Tuning a minibinder against a Delftia helix-turn-helix regulator

This site on a helix-turn-helix transcriptional regulator from Delftia combines two kinds of chemistry. An exposed strand edge offers backbone hydrogen bonds, while the adjoining surface presents methionines and other nonpolar side chains bordered by charges. A binder has to cover that surface without burying polar groups unpartnered.

Target sequence: MNEKEFKDRLVAAREGLGLSQSELARRVDMKPTQLARYEGGRATPRRKVIERLAVALQVNTQWLADGSAHPHEPEMTMRPDGKGMVEVTFRPDEETGRLFREIAERIGKTPDDLLNWVMTEMTKIGAAPEGPPDDIYKELSERVARLEAEAAARRKGSDE

Starting binder sequence: MLSALLFKFRVVRVSPGDGKYKLTFPKEALEAVKKASAAIANSKDGELTAEVFNKALREILRAYLEKR

Co-folded model of the target and the binder:
């Protein structure tokens, strides 16, 4: 059942959980009058607000926003493959996707290669025997500096 | 000592223009990814959710931009 407009999907999702407007507003830390405006079609929430509502309503954000997915399609899935691997499917949010493309282009990597690097560094940070460092920003800055140096070295080699 | 460096992250787009990714990696790396994601995202959930993972990715990418 796909409602045509955001307001209709919002009402359907809230009523599907048996929540009043006041109850949902409380869960998302929103004034009930503001929620009533959204449900009446008198205002359109920004993406971050839609994300908060989707979490509280236990529905897919993309479905709530524009109806383009199934209401209960998981935002992220993780499956063991029976061969000692895990398969994760996810969609970067809008900001993450933009940053990924911008930085990949700047350093001369594909977005896929940049993501692989990020995952490798996250694994190293999380696998440290003493756990992640106290100053996570310093650690990230040092790892990024190594990435920059590596990228620069490759460019010099290619110019020959 | 190089076992962590032998992890193979296979990254594949699900379909052109969709923006969805599929990652395949050893299950032994999952706990490390969870710990790192929580620390980077400053989260106490303990679970790897889309929200926590996206925030962790953004923080790593922003560290690149803020280095100067």

Every structure here is computed, and each outcome comes from comparing modelled interfaces, not from measurement. The binder's second strand pairs with target Val86, Val88 and Phe90, and its two helices lie against the nonpolar surface. Each candidate mutates the parent sequence, meaning the best design so far.

L57I, in the binder's second helix, leaves predicted affinity about the same. Leucine rests against target Phe90 and Thr96, and isoleucine keeps both while also reaching Phe100. The pocket seems to accept either branching pattern. The parent sequence keeps Leu57.

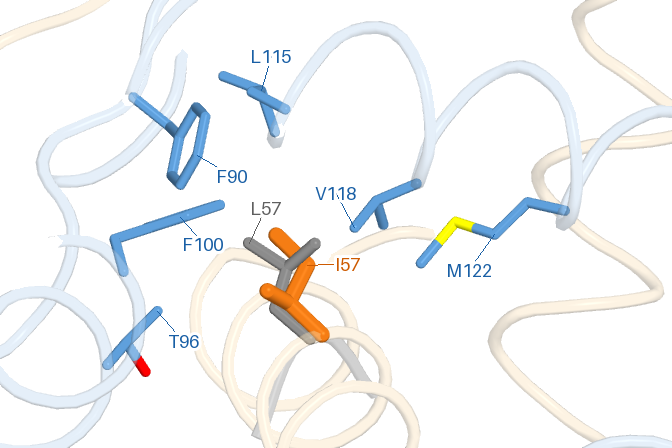
L57I, with the old side chain in gray, the new one in orange, and target residues including Phe90, Thr96 and Phe100 in blue. The close-ups each come from a single predicted structure, whose polar contacts are dashed; the text follows the consensus of the predictions, so the two can differ.

I60M, a turn further along, gives a comparable predicted binder. Methionine meets target Val118, Met122 and Leu140 just as isoleucine does, so a more flexible nonpolar chain apparently does the same job. Ile60 stays.

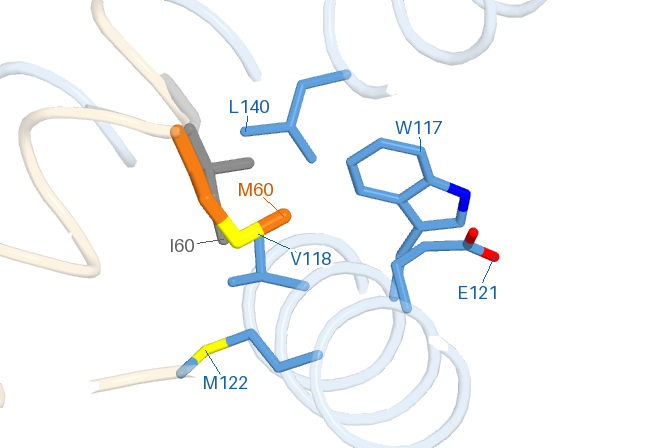
I60M beside target Val118, Met122 and Leu140.

Near the end of that helix, Y64I is expected to make little difference to affinity. Tyrosine touches target Ile103, Arg106, Ile107, Val144 and Glu148, and hydrogen-bonds to the glutamate. Isoleucine retains only Ile103 and Val144, which suggests that these nonpolar contacts supply much of the position's value. The mutation is not carried forward.

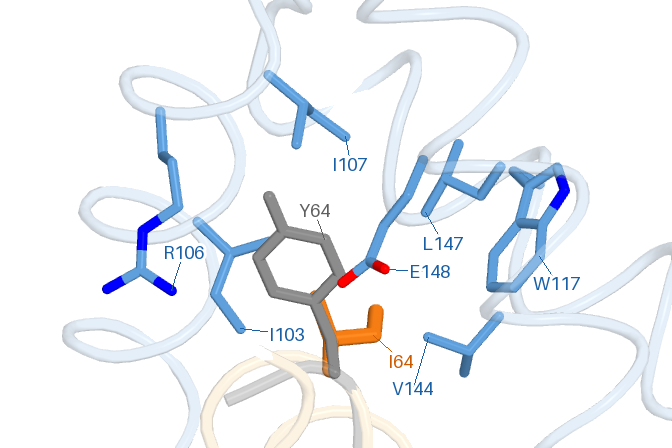
Y64I with target Ile103, Arg106, Val144 and Glu148.

L23I, in the binder's second strand, is expected to enhance affinity. Both residues pair through the backbone with target Val88 and lie against Leu115 and Met119, but isoleucine gives up Phe90. Elsewhere, among other shifts, binder Asn54 picks up target Phe90 and binder Ala63 reaches target Val144. These exchanges do not clearly explain the gain, though β-branched isoleucine favors strands and may steady the pairing. This candidate becomes the parent sequence.

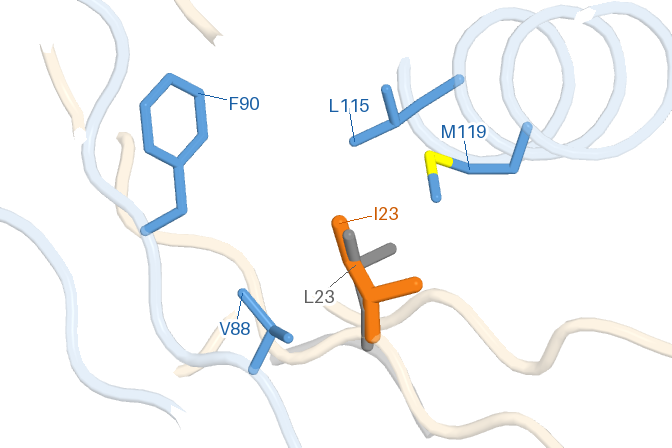
L23I among target Val88, Phe90, Leu115 and Met119.

With I40L, in the first helix, predicted affinity is essentially unchanged. The side chain holds on to target Ile136 and trades Leu140 for Met122, plausibly an even exchange of nonpolar partners. The parent sequence retains Ile40.

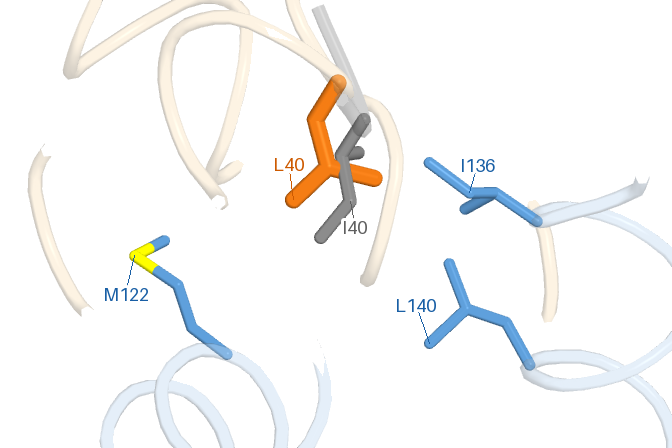
I40L near target Met122, Ile136 and Leu140.

Y64Q makes a poorer predicted binder. In the parent sequence, tyrosine spans target Ile103, Ile107, Val144, Leu147 and Glu148, whereas glutamine touches only Val144 and lacks the hydrogen bond to Glu148. Isoleucine also lacks that bond in the earlier candidate, at no evident cost, so lost nonpolar coverage is the likelier cause. Tyr64 remains.

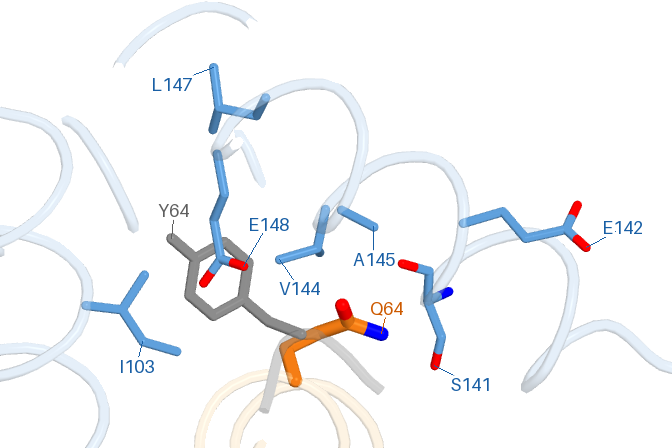
Y64Q with target Ile103, Val144, Leu147 and Glu148.

E59Y, in the second helix, is expected to reduce affinity. Glutamate only grazes target Leu140. Tyrosine settles against target Tyr137, while binder Ala63 moves from target Val144 to Tyr137 and binder Asp18 approaches the similarly charged target Glu73. Those shifts may outweigh the new aromatic contact, and the mutation is dropped.

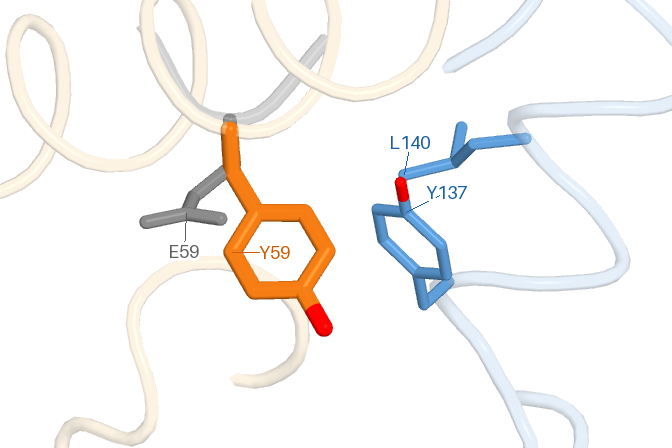
E59Y beside target Tyr137 and Leu140.

At the start of the first helix, K27V has no clear effect on predicted affinity. Valine preserves lysine's backbone hydrogen bond and contact with target Gly84, and adds Val86. A bond made by the backbone probably depends little on the side chain. Lys27 is kept.

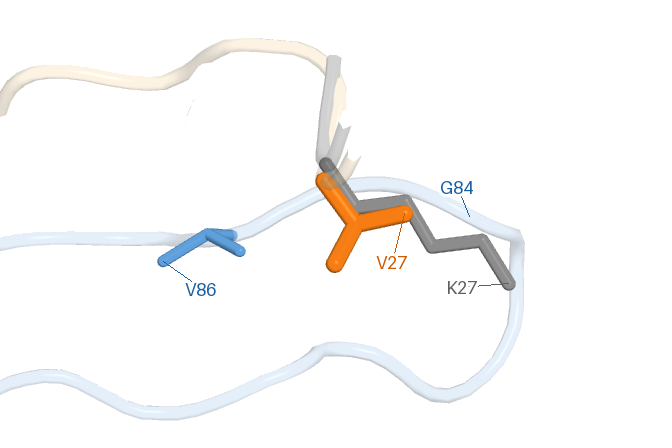
K27V next to target Gly84 and Val86.

T49V, in the loop before the second helix, yields a far poorer predicted binder. Threonine brushes target Met76, but valine ends up against Val144, in another part of the target, and neighboring binder Leu48 loses target Met76 and Met78. Replacing a hydroxyl with a methyl thus appears to rearrange the modelled complex. Threonine often caps the start of a helix, and losing such a cap could be responsible. The parent sequence is unchanged.

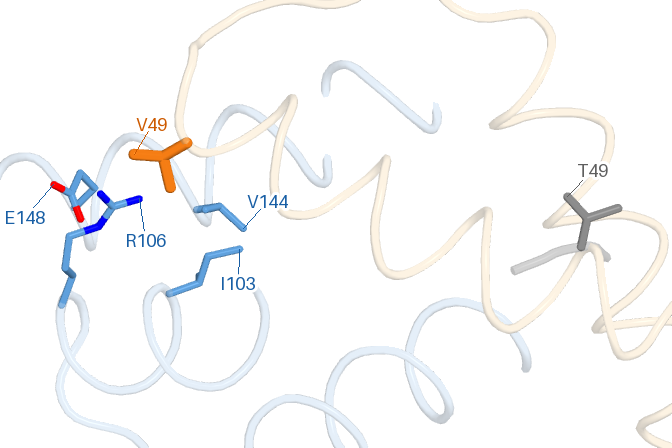
T49V, with the old binder laid onto the new pose, near target Ile103, Arg106, Val144 and Glu148.

The charge reversal K27E leaves expected affinity about where it was. The backbone bond to target Gly84 persists, and glutamate also touches Met85 and Val86. Positive, nonpolar and negative side chains all fare alike, supporting a mainly backbone role. Lys27 again stays.

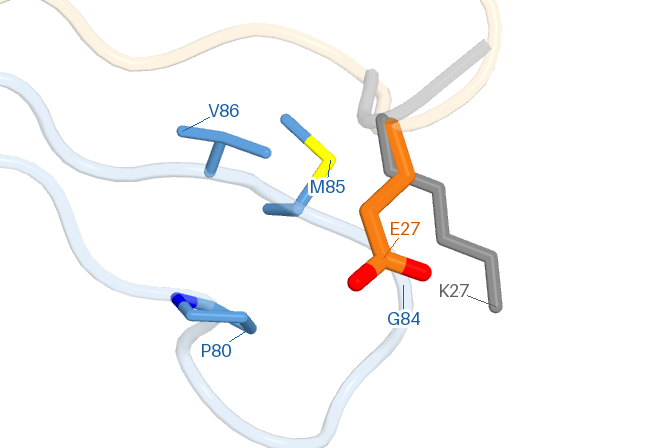
K27E with target Gly84, Met85 and Val86.

F25G, in the second strand, produces a similar predicted binder. The ring's contacts with target Val86 and Val88 vanish, but the backbone bond to Val86 survives. Binder Lys27 and Leu30 now touch that valine and may compensate for the missing ring. The parent sequence keeps Phe25.

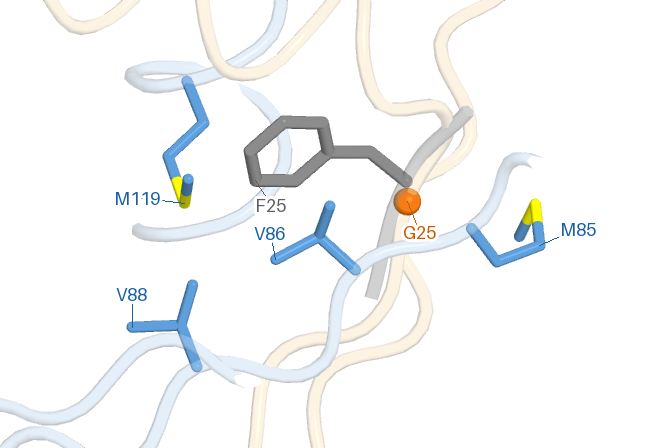
F25G near target Val86, Val88 and Met119.

A39P, in the first helix, is expected to reduce affinity. Both residues meet target Pro132, so the direct contact offers no explanation. Proline lacks the amide hydrogen used in helical bonding and adds bulk, either of which could disturb a spot suited to alanine. It is not adopted.

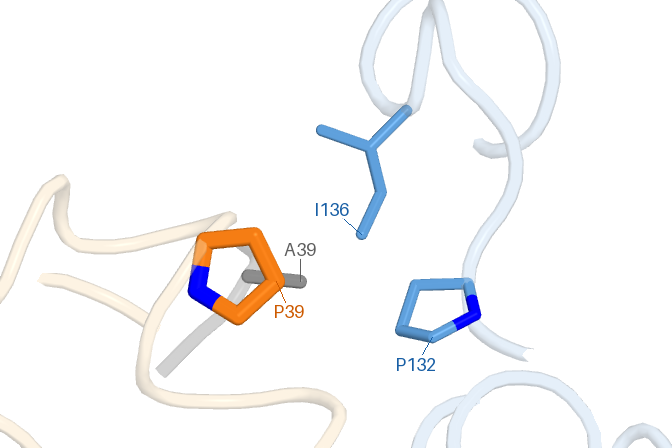
A39P beside target Pro132 and Ile136.

Predicted affinity holds roughly steady with A63R, in the second helix. Alanine touches target Val144, while the longer arginine lies against Tyr137 and Leu140 instead, without forming a salt bridge. There seems to be room for a large side chain but little reward, and Ala63 stays.

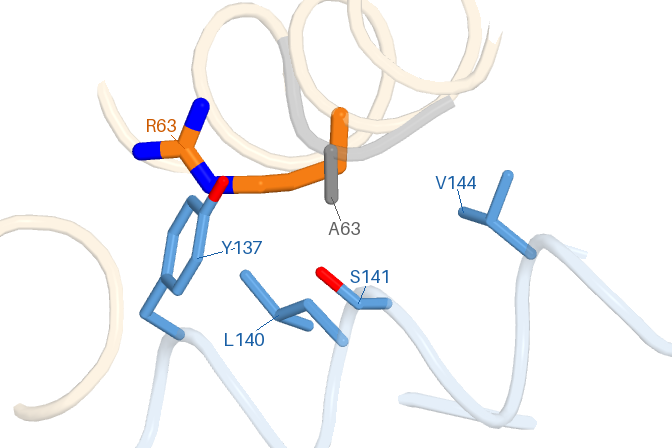
A63R with target Tyr137, Leu140 and Val144.

F53I, early in the second helix, is expected to reduce affinity sharply. Phenylalanine bridges target Met76 and Phe90 on the strands and Met119 and Met122 on a helix. Isoleucine reaches only Phe90, and binder Ile23, Leu30 and Val33 lose target Leu115, Met78 and Met119, respectively. The broad ring probably fills this methionine-rich pocket and organizes the packing around it. Phe53 is retained.

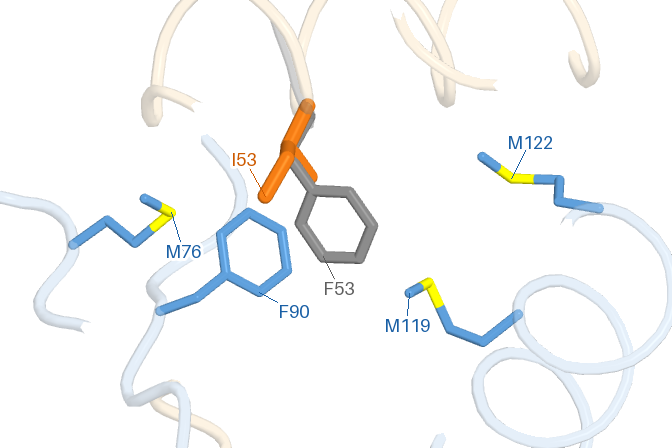
F53I among target Met76, Phe90, Met119 and Met122.

R62Y, later in the same helix, gives a better predicted binder. Arginine forms a salt bridge with target Glu95 in the starting design but has no consistent partner in the parent sequence. Tyrosine hydrogen-bonds to Glu95 and rests against target Leu99, so its hydroxyl and ring appear to suit this boundary between polar and nonpolar surface. The mutation joins L23I in the parent sequence.

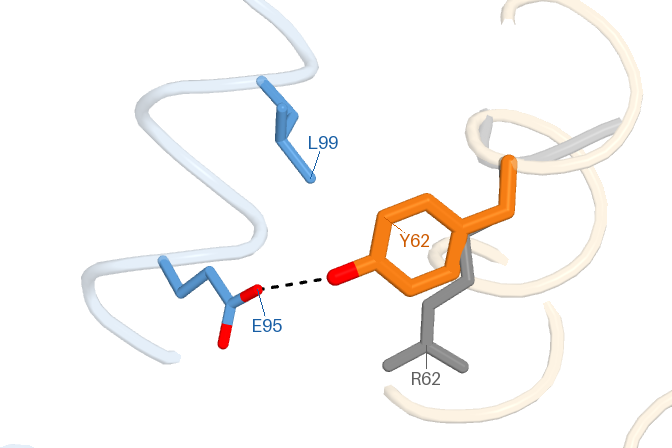
R62Y beside target Glu95 and Leu99.

A39E, back in the first helix, is a poorer predicted binder. Contact with target Pro132 persists, but nearby binder Ala36 loses target Ile125, and binder Lys35 meets target Gly126, as it does with proline. Both replacements may nudge the helix out of a close fit that alanine allows. Ala39 stays.

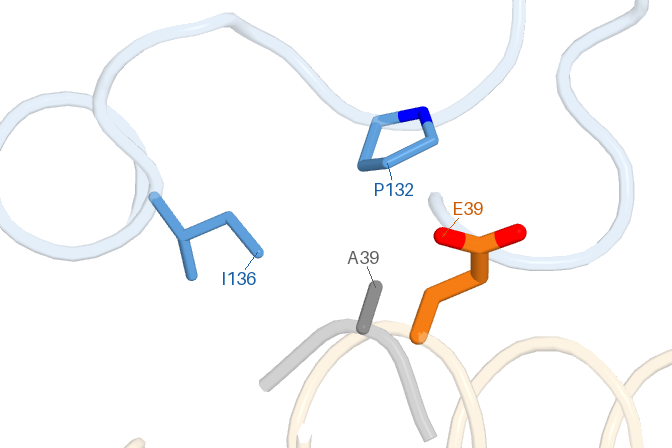
A39E near target Pro132 and Ile136.

The best design overall carries L23I and R62Y. It is a far better predicted binder than the starting design, and its interface is modelled with confidence.

Final binder sequence: MLSALLFKFRVVRVSPGDGKYKITFPKEALEAVKKASAAIANSKDGELTAEVFNKALREILYAYLEKR

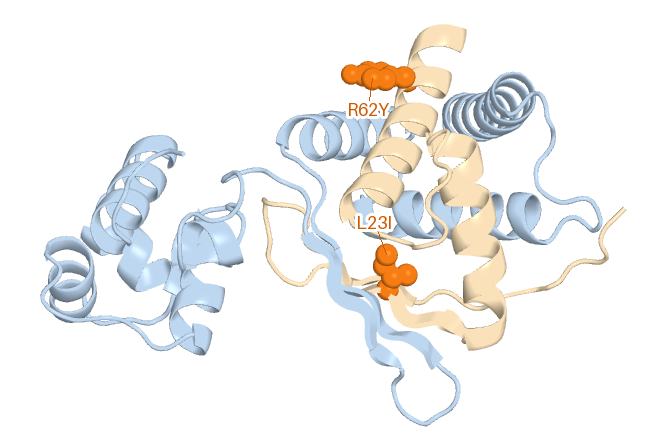
The final complex, with the target in pale blue, the binder in pale orange, and the L23I and R62Y side chains as orange spheres.

Against this target, the predictions favor a binder strand paired with target Val86, Val88 and Phe90, backed by helices that cover the nonpolar surface. On the binder, they prefer β-branched isoleucine to leucine at position 23, a broad aromatic ring at 53 for the methionine-rich pocket, and tyrosine at 62 to engage target Glu95 and Leu99. Position 64 appears to need nonpolar bulk against target Ile103 and Val144. Small Ala39 and hydroxyl-bearing Thr49 are worth keeping despite their modest contacts.

Similar nonpolar residues are tolerated at binder positions 40, 57 and 60, as is arginine at 63, while 25 and 27 seem to work mainly through the backbone. The predictions argue against shrinking Phe53 to isoleucine or replacing Thr49 with valine above all, and also against proline or glutamate at 39, tyrosine at 59 and glutamine at 64.